Substitutions in a nanobody against a molybdopterin synthase subunit

The target is the molybdopterin synthase sulfur carrier subunit from Mesangiospermae: MKAMKEQEDGFGSADRYGEDKVEQLVQIKTLFFARARDLTGTNDVLLEIPLGSTTKDCLDKIVGKFPRLEEILGCVVLALNEDYTTESTVVKDGDELAIIPPISGG

The starting nanobody, numbered sequentially, is: QVQLQESGGGLVQPGGSLRLSCAASGFTFSDSYMSWVRQAPGEGREWVSGITPGSYVKDYADSVKGRFTIARDNVKNTLYLLMDSLKSDDTAVYYCAKLAPYGIADDLSHYESWGQGTQVTVSS

A model of the two together, with the target as the first chain:
Amino acid sequence: MKAMKEQEDGFGSADRYGEDKVEQLVQIKTLFFARARDLTGTNDVLLEIPLGSTTKDCLDKIVGKFPRLEEILGCVVLALNEDYTTESTVVKDGDELAIIPPISGG
Amino acid sequence: QVQLQESGGGLVQPGGSLRLSCAASGFTFSDSYMSWVRQAPGEGREWVSGITPGSYVKDYADSVKGRFTIARDNVKNTLYLLMDSLKSDDTAVYYCAKLAPYGIADDLSHYESWGQGTQVTVSS
């Protein structure tokens, strides 16, 4: 868990230590269907991730936030903007990523 | 009853290393998301690292990324934090924490069990 520190650290220390550049962030909307919705308790979530991140990076961040998703991780299918996709697709600001558990029998 | 017992803290020089352990009992450890959370004197609690039940995802706060490694042994019901390249800013009490079964990992209020903590002091 990335607990809310009572301080206003926000997104970590990306801007403060002098050596690291502030990473540009993009927002994507993650959609949860069927068992994924049950395991997260919500239909969707907004995710902020670094520019250049892949669908795999998004999935890892989402599973880190909703750890129960690990139960189905090996069998989900991903769709980006309603098209099936793989773990290596680079996401862009405003994309919608769907986490789709297997259909019965699959 | 859920019990979490941290150990491995101590006094270390900057640049040194420590390994923290957290012995867990009273629940199914292998089904639980576990985290390390630290609290420096006079500050709020800061989430440090977390790990999914199957270790598929290991997460780190930016302040420790690249220096700390979280691991778990589901046979021995033990959570670990390997701390390398320690800095004075890492001085804190380190707590082992268990997330509620359907908790959201980045919401500190969703952690239902906490150990007593182990002190880590980085001082020259």

All structures and outcomes here are computed predictions, with no laboratory measurement behind them.

If I104T/A105L/H110Y is engineered into this first parent sequence, the target is predicted to find it a far looser partner. In the binder's CDR3 loop, I104 and A105 originally lie against target K65, F66 and P67, while H110 makes no steady contact. The variant cannot be placed reliably, so its contacts do not identify the culprit.

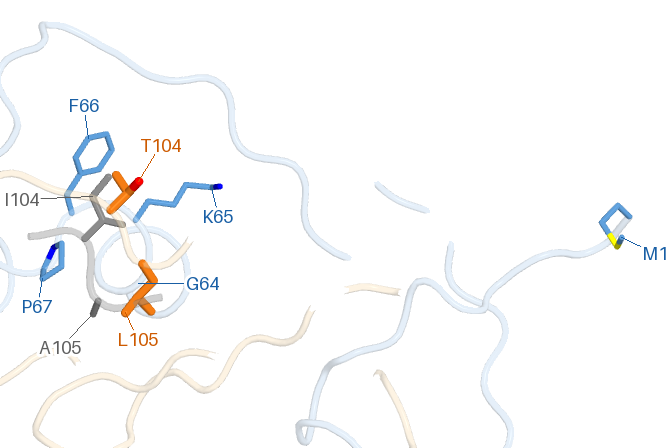
A105L and I104T near target K65, F66 and P67, with old side chains gray, new ones orange and target residues blue. Only one of the repeated predictions is pictured each time, with dashes for its possible hydrogen bonds; only those that persist from model to model count as bonds in the text.

For the V57K/Y102K variant, predicted affinity falls steeply. Binder V57, in CDR2, rests against target D60 and V63, and binder Y102, in CDR3, against target L39 and R68. Charged lysines may replace this packing poorly, although no dependable complex emerges to show it.

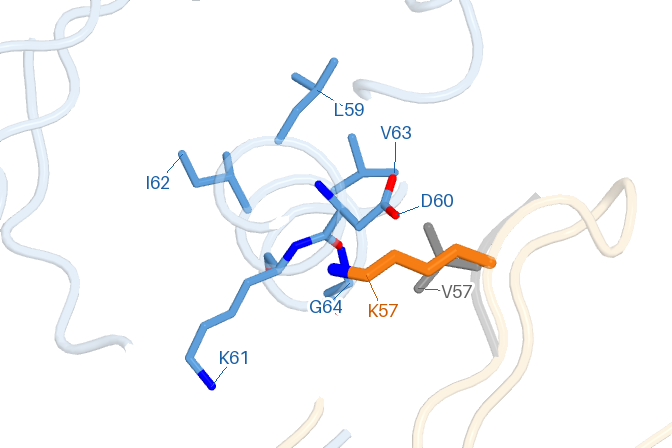
V57K, overlaid on the parent pose, near target D60, V63 and G64.

Y56R yields a binder expected to grip the target more firmly, and it becomes the parent sequence. The CDR2 tyrosine hydrogen-bonds to target K56 and D60. In a shifted pose, arginine forms salt bridges with target D60 and E87 and retains the contacts with target E70 and L73. Pairing with these carboxylates probably explains the gain.

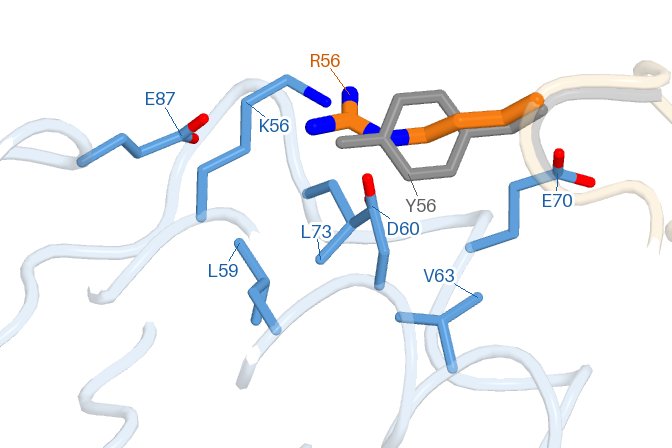
Y56R among target K56, D60, E70, L73 and E87.

I104T renders the binder neither more nor less potent in predicted binding, and is not kept. The pose shifts, and threonine retains contact with target F66 but loses target K65, suggesting that some of the isoleucine's packing is dispensable.

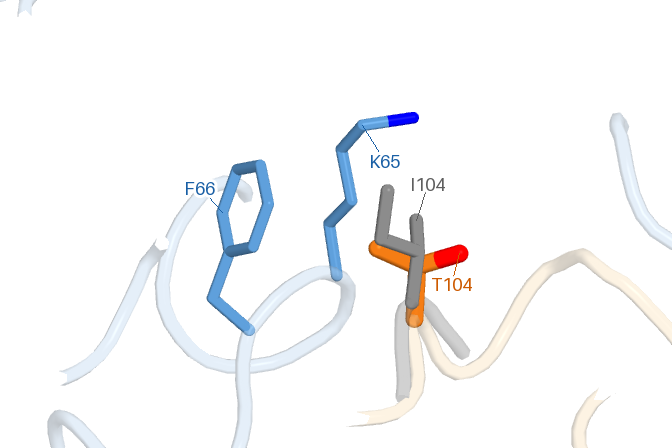
I104T beside target K65 and F66.

Against the parent sequence, G103L/L108N is computed to be far worse. In CDR3, G103 only grazes target K65 and P67, and binder L108 has no stable partner. With no credible pose to inspect, an altered loop shape from losing the flexible glycine is only a guess.

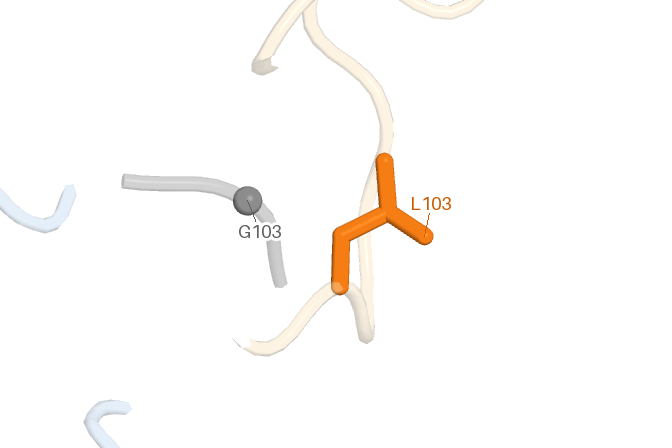
G103L overlaid on the parent pose, with no target residue close enough to draw.

If G54K/P101W/Y102L is introduced, the target is predicted to find a tighter partner, and all three substitutions are carried forward. Binder K54 keeps the backbone hydrogen bond to target E70 and adds packing there. Binder W101 reaches target R68, where proline had no steady contact, and binder L102 preserves the contacts with target L39 and R68. The pose shifts, and binder V57 also meets target G64. Broader packing may explain the gain, but no single substitution can be credited.

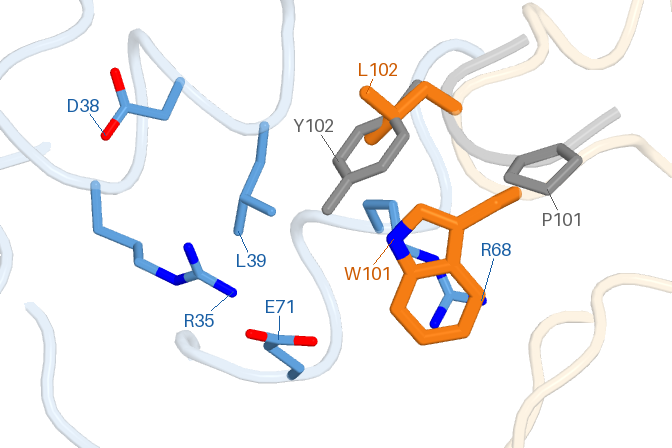
Y102L and P101W near target R35, L39 and R68.

For the R56Y/W101P/A105V variant, modelled affinity drops sharply. This step removes the salt-bridging arginine and the tryptophan beside target R68, and enlarges the alanine beside target K65 and P67. No trustworthy pose remains, and the effects cannot be separated.

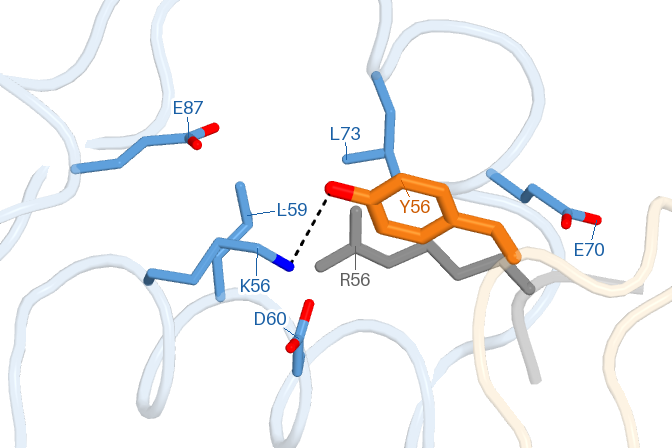
R56Y near target K56, D60, E70 and E87.

D31G/V57L yields a binder predicted to grip far less firmly. In the parent sequence, D31 of CDR1 has a backbone hydrogen bond with target R68, and binder V57 fits against target D60, V63 and G64. Either added flexibility or added bulk could be responsible, and the variant's placement is too uncertain to tell.

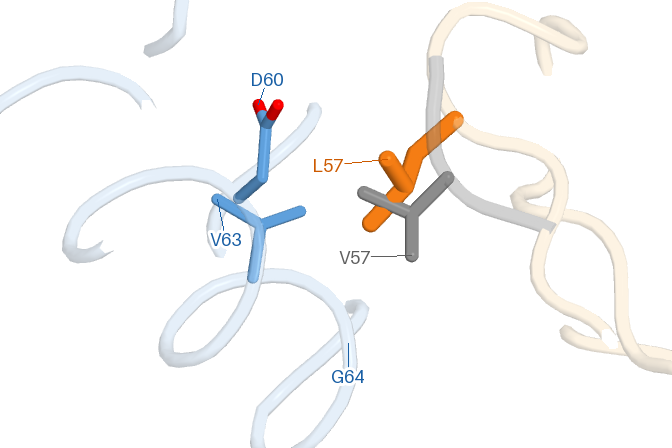
V57L beside target D60, V63 and G64.

A105T alone renders the binder much less potent in predicted binding. The alanine lies against target K65 and P67, with its backbone hydrogen-bonded to that of K65. Such a close approach probably leaves no room for a branched side chain, though the variant gives no reliable structure.

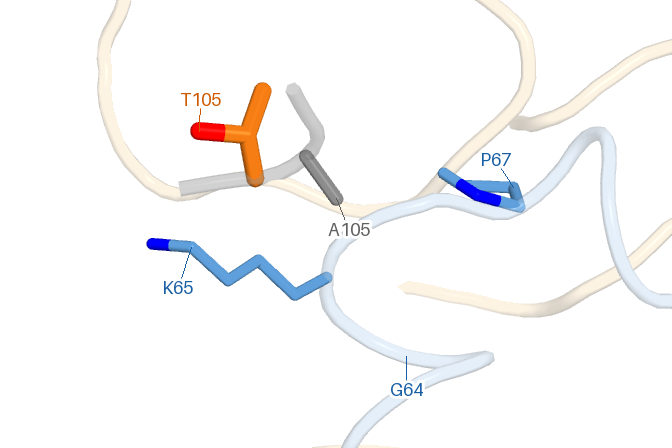
A105T, overlaid on the parent pose, near target G64, K65 and P67.

Compared with the parent sequence, V57L alone is computed to be far worse. Leucine still touches target D60 and V63 but loses G64, the pose shifts, and binder R56 loses its salt bridges. One extra carbon apparently displaces the neighboring arginine, and could suffice to explain the D31G/V57L result.

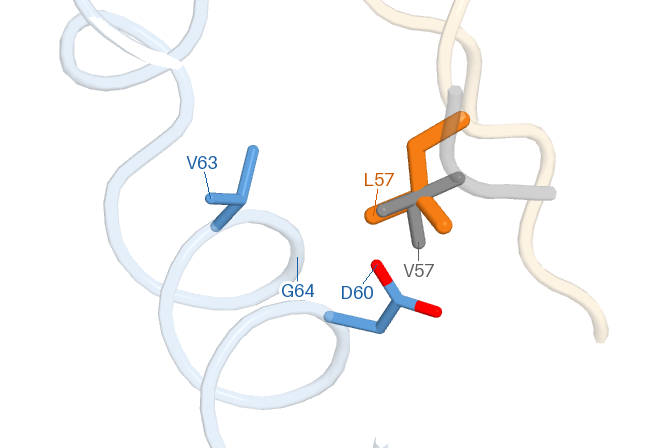
V57L against target D60, V63 and G64.

If P53A/S55K is built into CDR2, the target is expected to find a tighter partner, and this becomes the parent sequence. Binder P53 only brushes target R68 and E70, whereas alanine makes a backbone hydrogen bond to E70. Binder position 55 stays at the fringe of that glutamate. Restoring the amide hydrogen that proline lacks may help, as may the added positive charge.

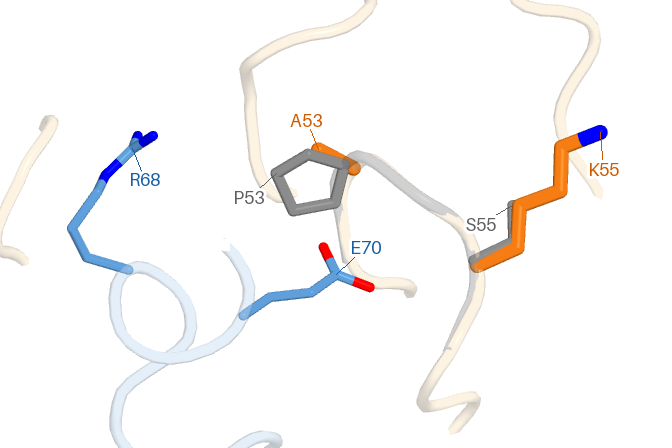
P53A and S55K near target R68 and E70.

For the Y33H/V57E variant, predicted affinity falls a long way. Y33, in CDR1, normally leans on target P67, and histidine offers a smaller ring. Glutamate at binder position 57 would bring negative charge beside target D60. Repulsion is plausible, but there is no convincing pose to confirm it.

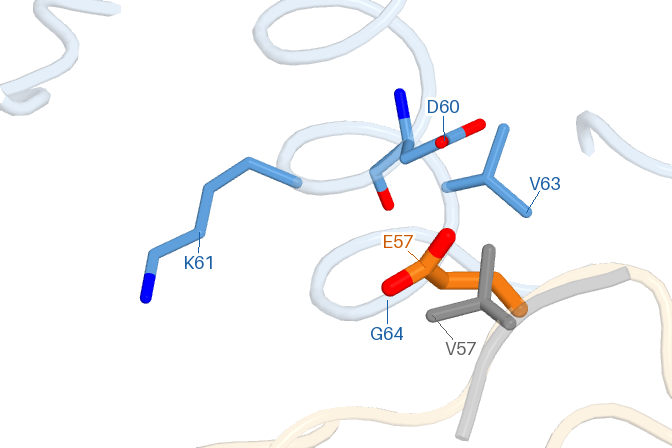
V57E near target D60, K61, V63 and G64.

R56Y/I104V yields a binder modelled to grip much less firmly. Valine keeps the contacts with target K65 and F66, but tyrosine holds none of the arginine's partners. Binder A53 also loses its bond to target E70, and binder V57 leaves target V63 and G64. The damage centers on CDR2, pointing to R56Y as the likelier cause.

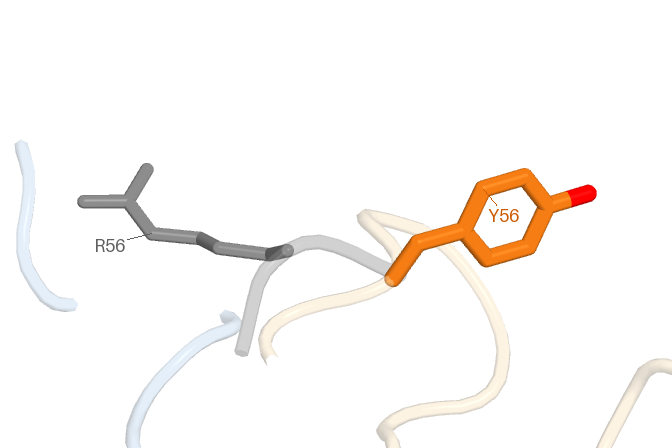
R56Y, with the old binder overlaid on the new pose and no target residue close enough to draw.

A105T, repeated in the current parent sequence, again renders predicted binding much weaker. No reliable complex forms in the model, consistent with a tight space for the alanine against target K65 and P67.

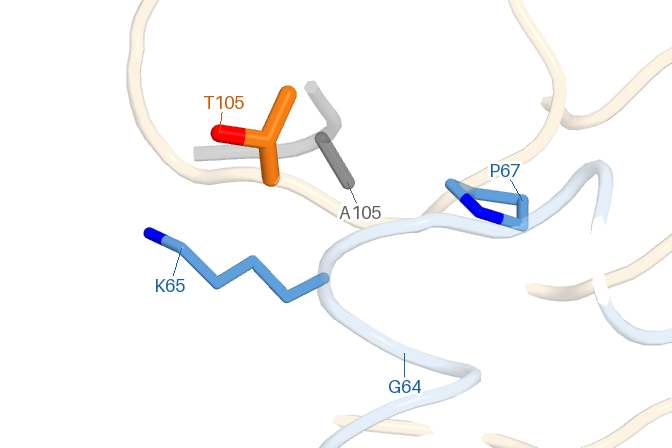
A105T, overlaid on the parent pose, beside target G64, K65 and P67.

Against the current parent sequence, I104T is computed to be about equivalent, and is not adopted. Threonine only skims target K65 and F66, so the isoleucine's closer packing again appears to contribute little.

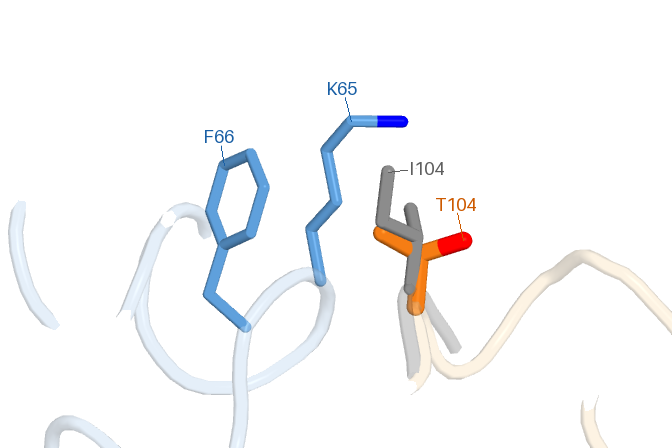
I104T near target K65 and F66.

If K55S/W101P/I104V is introduced, the target is predicted to find an essentially unchanged partner, and the parent sequence stays. Serine, like lysine, hardly meets target E70, and valine maintains the packing with target K65 and F66. Proline gives up the tryptophan's packing and backbone hydrogen bond with target R68, while binder D31, T52 and V57 lose contacts with target R68, E70 and G64, respectively. The contacts do not explain why these losses cost so little.

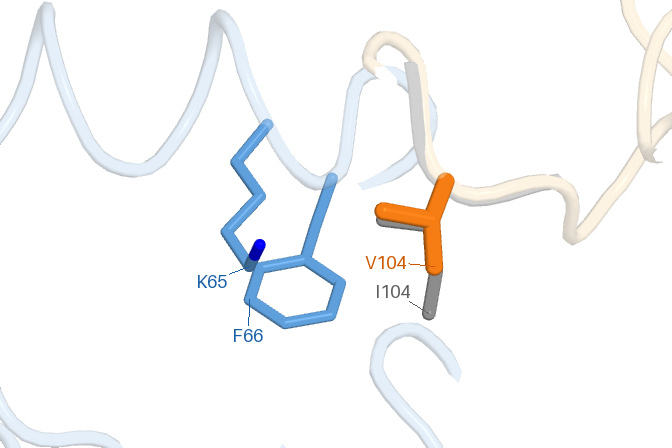
I104V beside target K65 and F66.

For the D59N variant, predicted affinity falls, and the substitution is dropped. Both side chains at this CDR2 position make only glancing contact with target G64. The pose shifts as the charge is removed, but the local contacts offer no explanation.

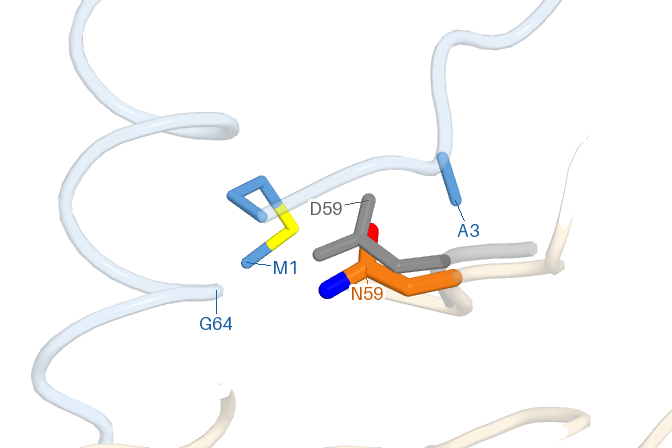
D59N near target M1, A3 and G64.

The best design carries P53A/G54K/S55K/Y56R/P101W/Y102L and is predicted to bind far better than the start: QVQLQESGGGLVQPGGSLRLSCAASGFTFSDSYMSWVRQAPGEGREWVSGITAKKRVKDYADSVKGRFTIARDNVKNTLYLLMDSLKSDDTAVYYCAKLAWLGIADDLSHYESWGQGTQVTVSS

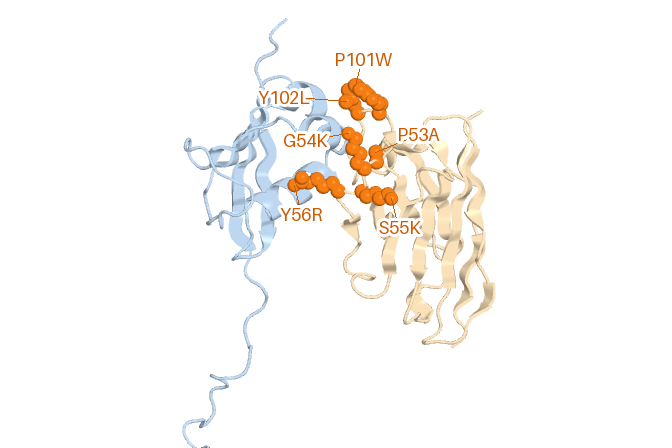
The final complex, with the target pale blue, the binder pale orange and side chains that differ from the start as orange spheres.

The predictions favor a binder anchored through CDR2, with arginine at 56 to pair with target D60 and E87, and a compact valine at 57 against target D60, V63 and G64. Binder T52, A53, K54 and R56 hydrogen-bond to target E70, mostly through the backbone. Around target K65 and P67, the favored design keeps a small alanine at binder position 105, supported by hydrophobic packing from binder Y33 and L99 and a salt bridge from binder D106, the last two untested.

In CDR3, leucine at 102 suits target L39 and R68. Binder position 104 tolerates threonine, and binder K55 and W101 can revert together, alongside I104V, with little predicted change. The predictions argue against returning to tyrosine at 56, placing larger or charged side chains at 57, enlarging 105, or exchanging the aspartate at 59 for asparagine.